Q: The target is a Tim44-like domain-containing protein from Bursaphelenchus, possibly just one domain of it.

Target sequence: MSKFHLFEGPCLLFRPFEIQRVFFNHLNEYRYKKLDPTYTREGLDAGVKEGIVRIAKDLREKNETKMVDYLGKHLRYRLKLRLPEMDKSVLQQNLNFDVDNIRKVYLHSIFMTMEGVKLTEDTRYTAFVTSIAYIDPKGTGPLSSFQVAKRVNDFLVCNITFGRTVKPMGKWRISDVNFFDPAVTEQLAHVYV

Starting minibinder: MIFVFVNGSFLKLAEFALKKMEDMSEEEQEKYISSLQSSGFSKDFRILLNALRSAEDGDLDDD

Computed backbone of the complex, before any changes:
């Protein structure tokens, strides 16, 4: 019997020693802030939590009409295929949490596509943020990385990617999302890298 | 992570993959991206490829 997962992949877990990624994330945050002076890491994390709670609610209700307002088109397509395969009760059991149950959010990556990657004249200047969130339906309040590491299998994990155009500035949309029991990374490791 | 943000070969590989996907249906594109997971490409490459596809094809545009 498989553990809960919305999609079979990707299933990112936080890794504490990715020094190169951390360096490039700081550089790209600096570059993003030049385009959006209101940017703060705290504001990003709050927005990520808000987005996770919003999509979790719409998923457990299978409310695809509301999803059109804030999802990218590719993600909507993947969900249209995936949701009929899932029992609504399974979604309600696994995705029933509030913002305070999101105990830790990690920035996985932030970058912009315009910085030397413009494939056609129609390629949009676009910023992307991928975050990893650890969700504990039985507890509230922030945890340190050490506290999360001690209890990793007690969490539901969310991988979420937000994107927006940046010239001109568009609204944030969720371009990718996955919810999974971290034990699934052991079940699926030999299928996904 | 260096391969995603500083390695020109990684960017060229992503551009080549996007060109292959231009003539694919949505279903074919999702299968192609999924197959890259099975072939051992890093999670970082998949993130980059999905982002570039989104930037190219208006994934984030209003309906």
């Amino acid at each position: 019997m498989s553990k809960f997962h919305l999609f079979e992949g990707p299933c990112l877990l936080f890794r504490p020693f990715e020094i190169q990624r951390v360096f490039f994330n700081h550089l790209n945050e600096y570059r993003y802030k030049k385009l959006d002076p209101t940017y703060t890491r705290e504001g990003l994390d709050a927005g990520v939590k808000e987005g996770i709670v919003r999509i979790a609610k719409d998923l457990r209700e299978k409310n695809e009409t509301k999803m059109v307002d804030y999802l990218g088109k590719h993600l909507r397509y993947r969900l249209k295929l995936r949701l009929p395969e899932m029992d609504k009760s399974v979604l309600q059991q696994n995705l029933n949490f509030d913002v305070d149950n999101i105990r830790k959010v990690y920035l996985h990556s932030i970058f912009m596509t315009m910085e030397g990657v413009k494939l056609t004249e129609d390629t949009r200047y676009t910023a992307f943020v991928t975050s990893i969130a650890y969700i504990d339906p039985k507890g509230t309040g922030p945890l340190s990385s050490f506290q999360v590491a001690k209890r990793v299998n007690d969490f539901l994990v969310c991988n979420i990617t937000f994107g927006r155009t940046v010239k001109p500035m568009g609204k944030w949309r969720i371009s990718d999302v996955n919810f999974f029991d971290p034990a699934v990374t052991e079940q699926l490791a030999h299928v996904y890298v | 992570m260096i391969f995603v943000f500083v390695n020109g070969s990684f960017l060229k590989l992503a551009e080549f993959a996007l060109k292959k996907m231009e003539d694919m249906s949505e279903e074919e594109q999702e299968k192609y991206i999924s197959s890259l997971q099975s072939s051992g490409f890093s999670k970082d490459f998949r993130i980059l490829l999905n982002a570039l596809r989104s930037a190219e094809d208006g994934d984030l545009d209003d309906d």

A: All structures and effects here are computed, with none measured by experiment.

Q: The first mutant is V4I, at a binder loop residue with no steady target contact. What happens?

A: Predicted binding is essentially unchanged, so the starting design remains the running best. Ile4's backbone hydrogen-bonds to target Gln20, but binder Ile2 stops packing there and Glu56 loses hydrogen bonds, perhaps cancelling any benefit.

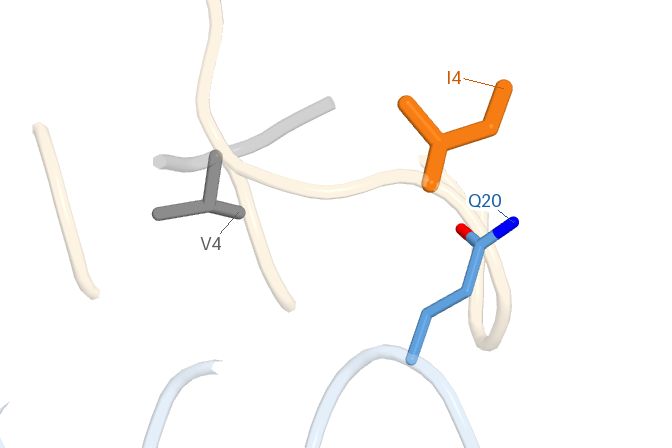
V4I beside target Gln20, with the old side chain gray, the new one orange and target residues blue. Each close-up shows one of several predicted models, with close polar atoms joined by dashes; some don't hold up in repeat predictions, and the text doesn't count them.

Q: What about K43R with L60P? Binder Lys43, in helix 3, touches target Cys11, Leu12 and Val193. Leu60, in the tail loop, packs against target Phe128, Gly163, Arg164 and Arg173.

A: The predicted loss is large, and no reliable pose emerges. Proline may distort the tail and fill leucine's space poorly, though either substitution could be responsible.

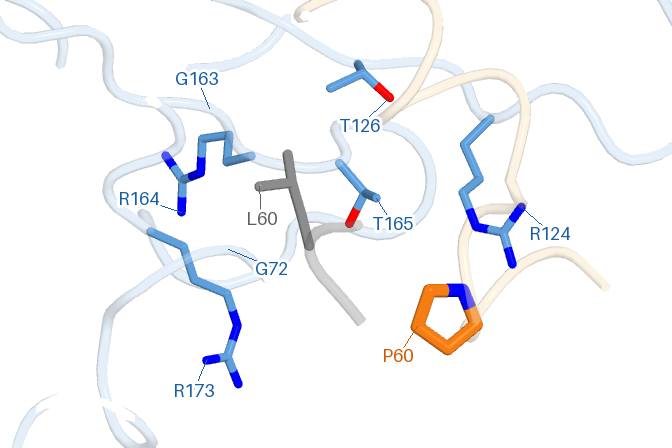
L60P near target Gly163, Arg164 and Arg173.

Q: And M1D with L60D? Binder Met1 only grazes target Arg21 and Ser109, while Leu60 has the same packing.

A: Predicted binding is far weaker, again without a dependable pose. Despite the nearby arginines, a short, charged aspartate probably cannot replace leucine's hydrophobic packing, but M1D may contribute too.

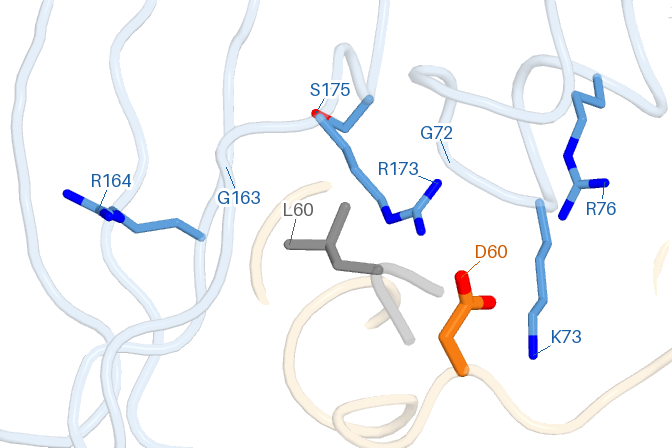
L60D near target Arg76, Arg164 and Arg173.

Q: How do F3V and V6P fare? In the binder's opening loop, Phe3 has no steady contact and Val6 rests on target Phe24.

A: They bring a predicted gain, making this the running best. Val3 packs on target Phe24 and hydrogen-bonds to Asn28 through its backbone, while Pro6 makes no consistent contact. The loop seems to settle differently, though neither substitution can be credited alone.

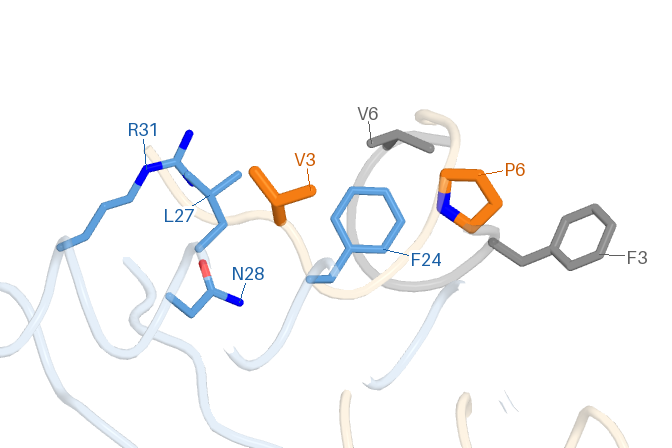
F3V and V6P with target Phe24 and Asn28.

Q: What does S54N do, where binder helix 3 meets target Phe128?

A: Predicted binding becomes much weaker, with no trustworthy pose. There may be room against that ring only for a small side chain.

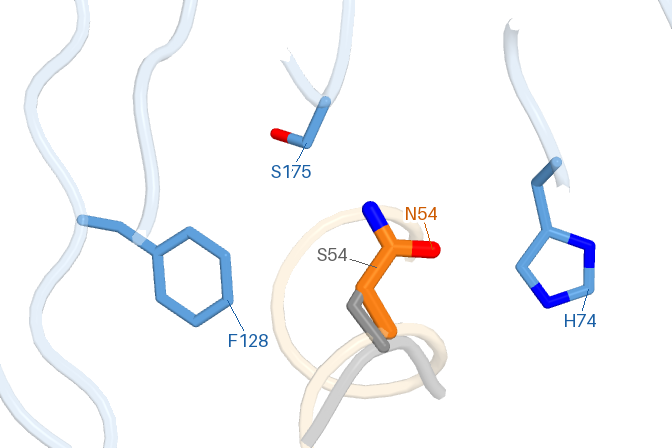
S54N near target His74, Phe128 and Ser175.

Q: What if V4I is paired with K43N? Binder Val4 now brushes target Asn28 and Phe111, and Lys43 packs on Leu12.

A: Predicted binding is stronger, and both carry forward. Ile4 packs on target Asn28 and Arg31, with a backbone hydrogen bond to Asn28. Asn43 lies against target Pro10, Cys11 and Leu12, hydrogen-bonding to Cys11's backbone. A short polar residue may fit this loop well, but V4I's earlier neutral result came in a different background, so the credit stays shared.

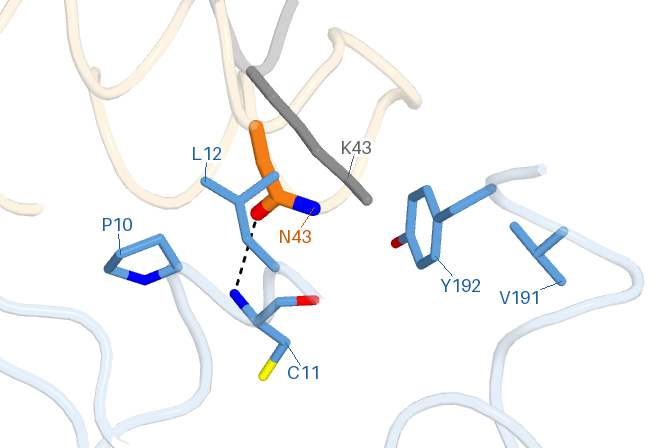
K43N beside target Pro10, Cys11 and Leu12.

Q: And N50R? Binder Asn50, in helix 3, hardly reaches target Asp176.

A: This is a predicted gain and the new running best. Arg50 packs against target Arg78, and binder Asp59 adds packing on target Lys73. The longer side chain may supply enough contact to outweigh two neighboring positive charges.

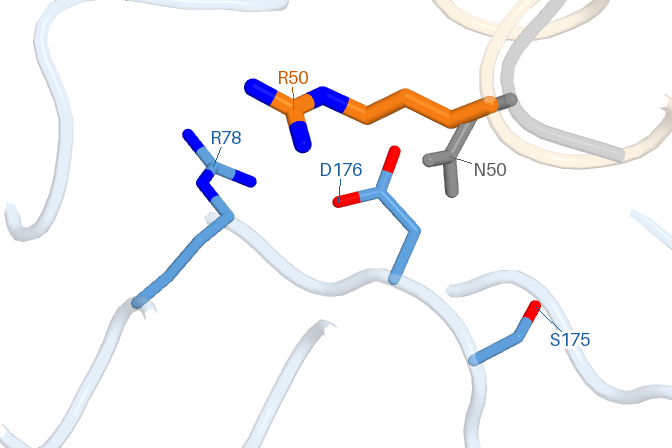
N50R near target Arg78 and Asp176.

Q: What follows from L60T alone, at the binder leucine set among target Phe128, Gly163, Arg164 and Arg173?

A: A large predicted loss, with no convincing pose. This isolates position 60. Threonine, like proline and aspartate, lacks leucine's hydrophobic reach, suggesting that leucine anchors the tail.

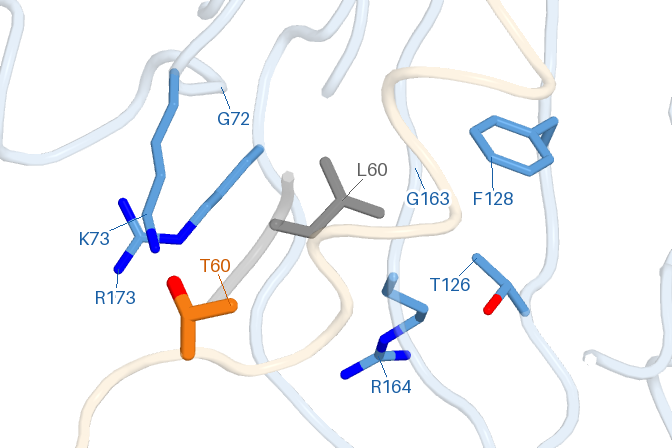
L60T near target Phe128, Gly163 and Arg173.

Q: How about E27I and E30Q in binder helix 2? Glu27 skims target Tyr77, while Glu30 packs on Tyr77 and Arg78 and forms a salt bridge with the latter.

A: Predicted binding is far weaker. Ile27 packs on target Tyr77 and Gln30 hydrogen-bonds to Arg78, but that salt bridge is gone. The missing charge is a plausible cause, though E27I is not cleared.

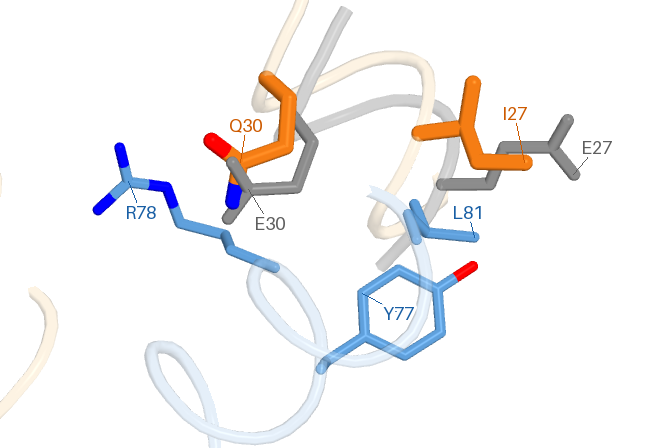
E30Q and E27I beside target Tyr77 and Arg78.

Q: And V3I with E30D? Binder Val3 now lies on target Phe111 and Thr113, and Glu30 pairs with Arg78.

A: The pair gives a predicted loss. Ile3 keeps the same partners, while Asp30 touches target Arg78 without the salt bridge or the Tyr77 packing. Glutamate's length probably matters along with its charge.

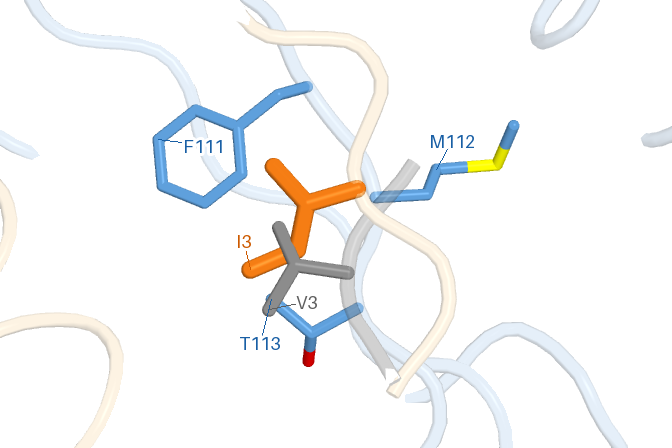
V3I beside target Phe111 and Thr113.

Q: What comes of S42P and R50F? Binder loop residue Ser42 lightly touches target Tyr192 and Val193, and Arg50 leans on Arg78.

A: Predicted binding is much weaker. Phe50 packs on target Pro10, Arg78 and Asp176, Pro42 has no stable contact, and binder Asp44 loses its salt bridge to target Arg15. Proline may disturb the start of helix 3, or the ring may suit these charged neighbors poorly.

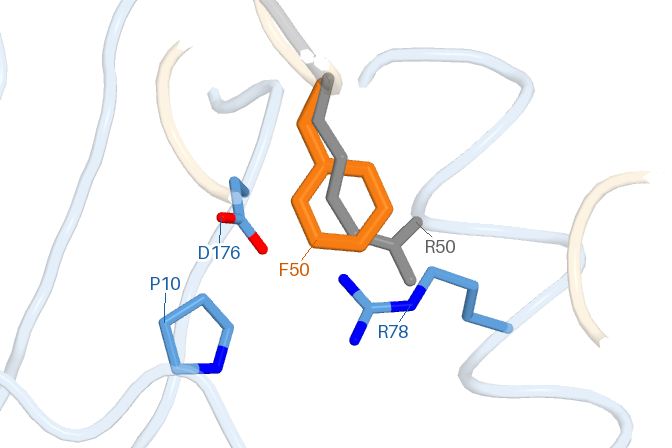
R50F among target Pro10, Arg78 and Asp176.

Q: What about R53V and D62Q? Binder Arg53, in helix 3, rests on target His74, and the tail's Asp62 forms a salt bridge with target Arg173.

A: There is a large predicted loss. Val53 still meets His74, but Gln62 scarcely reaches Arg173, and binder Asp59 loses its backbone hydrogen bond to target Lys73. A looser tail may be the reason.

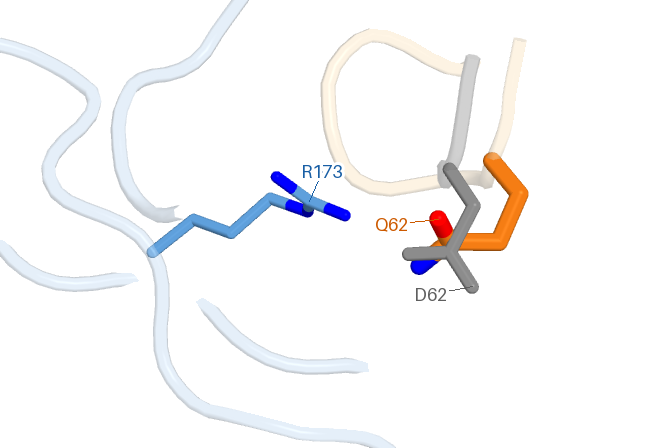
D62Q near target Arg173.

Q: And R53Y with D59E? Besides Arg53's contact with target His74, binder Asp59 nestles against Gly72, Lys73 and His74, hydrogen-bonding to the backbone of the last two.

A: Predicted binding is far weaker. Tyr53 keeps His74, but Glu59 lets go of Lys73, and binder Asn43 leaves target Pro10 and Cys11. Glutamate may be too long here, although both mutants lacking Arg53 lose, so it may matter as well.

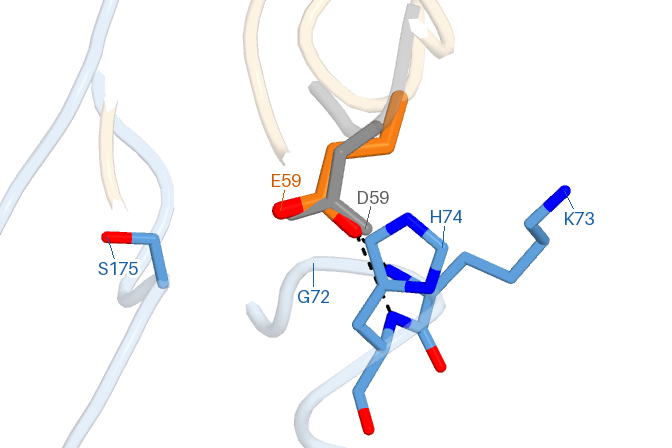
D59E beside target Gly72, Lys73 and His74.

Q: What does D63F do? The binder's C-terminal aspartate forms a salt bridge with target Arg76.

A: It weakens predicted binding. Phe63 merely brushes target Arg173, and binder Asp59's backbone bond to target Lys73 disappears. Charge pairing probably helps hold the tail down.

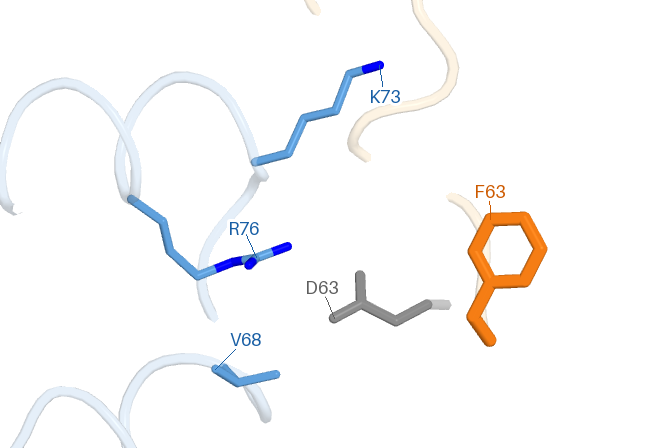
D63F near target Lys73 and Arg76.

Q: How does F5Y fare, where the binder's opening loop sits on target Phe111?

A: A predicted gain makes it the running best. Tyr5 keeps the aromatic packing, and binder Ala55 picks up target Thr113. No hydrogen bond appears for the added hydroxyl, so the contacts leave the gain partly unexplained.

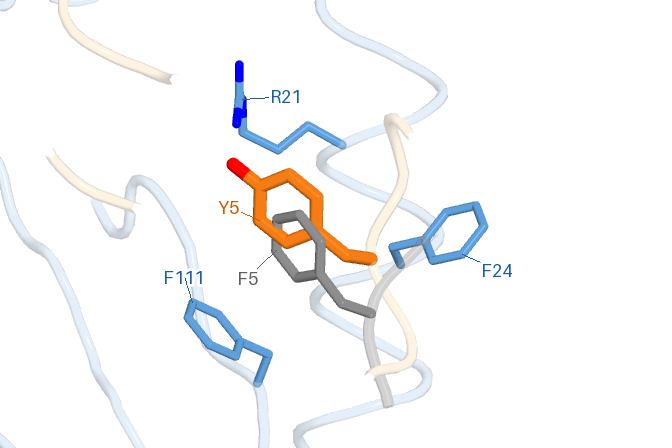
F5Y near target Arg21, Phe24 and Phe111.

Q: And E26I with E30A? Binder Glu26 hydrogen-bonds to target His74 and packs on it and Tyr77, while Glu30 holds Tyr77 and Arg78.

A: The predicted loss is large. Ile26 retains the packing without the hydrogen bond, and Ala30 barely reaches Arg78. Losing both polar links probably costs binding, consistent with the other Glu30 mutants.

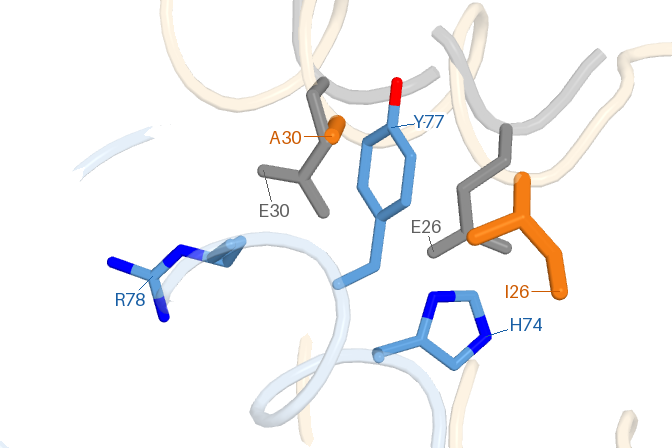
E26I and E30A beside target His74, Tyr77 and Arg78.

Q: Which design is best overall?

A: The one carrying F3V, V4I, F5Y, V6P, K43N and N50R. Its predicted binding is far stronger than the starting design's, and its interface is confidently modelled.

Final sequence: MIVIYPNGSFLKLAEFALKKMEDMSEEEQEKYISSLQSSGFSNDFRILLRALRSAEDGDLDDD

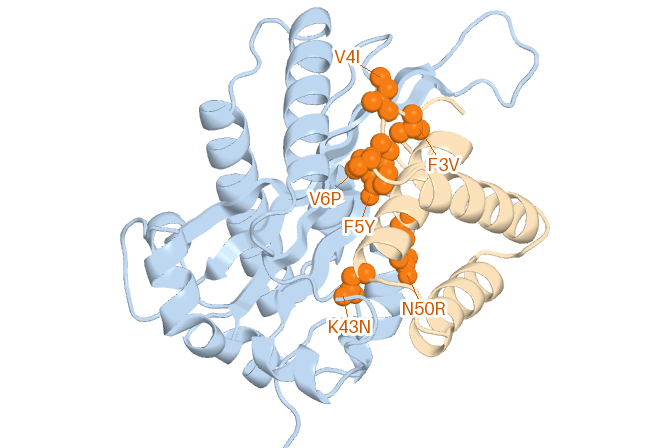
The final complex, with the target pale blue, the binder pale orange and changed side chains as orange spheres.

Q: What does this target want from a binder?

A: The predictions favor a largely hydrophobic opening loop, with binder Val3 and Tyr5 on target Phe111, and Ile4 and Pro6 on Phe24. In helix 3, they favor a short polar Asn43 against target Cys11, a long Arg50 beside Arg78 and a small Ser54 against Phe128.

They also favor binder Leu60 as a hydrophobic anchor in an acidic tail, with Asp59 on the target's Lys73 and His74 backbone, and Asp61, Asp62 and Asp63 paired with target Arg124, Arg173 and Arg76. In helix 2, they favor glutamates at 26 and 30, facing target His74 and Arg78.

The clearest things to avoid are shrinking Leu60, enlarging Ser54 and giving up Asp63's charge. Shortening or neutralizing Glu30, or replacing Glu26, Arg53, Asp59 or Asp62, also accompanies predicted losses, though only in paired substitutions.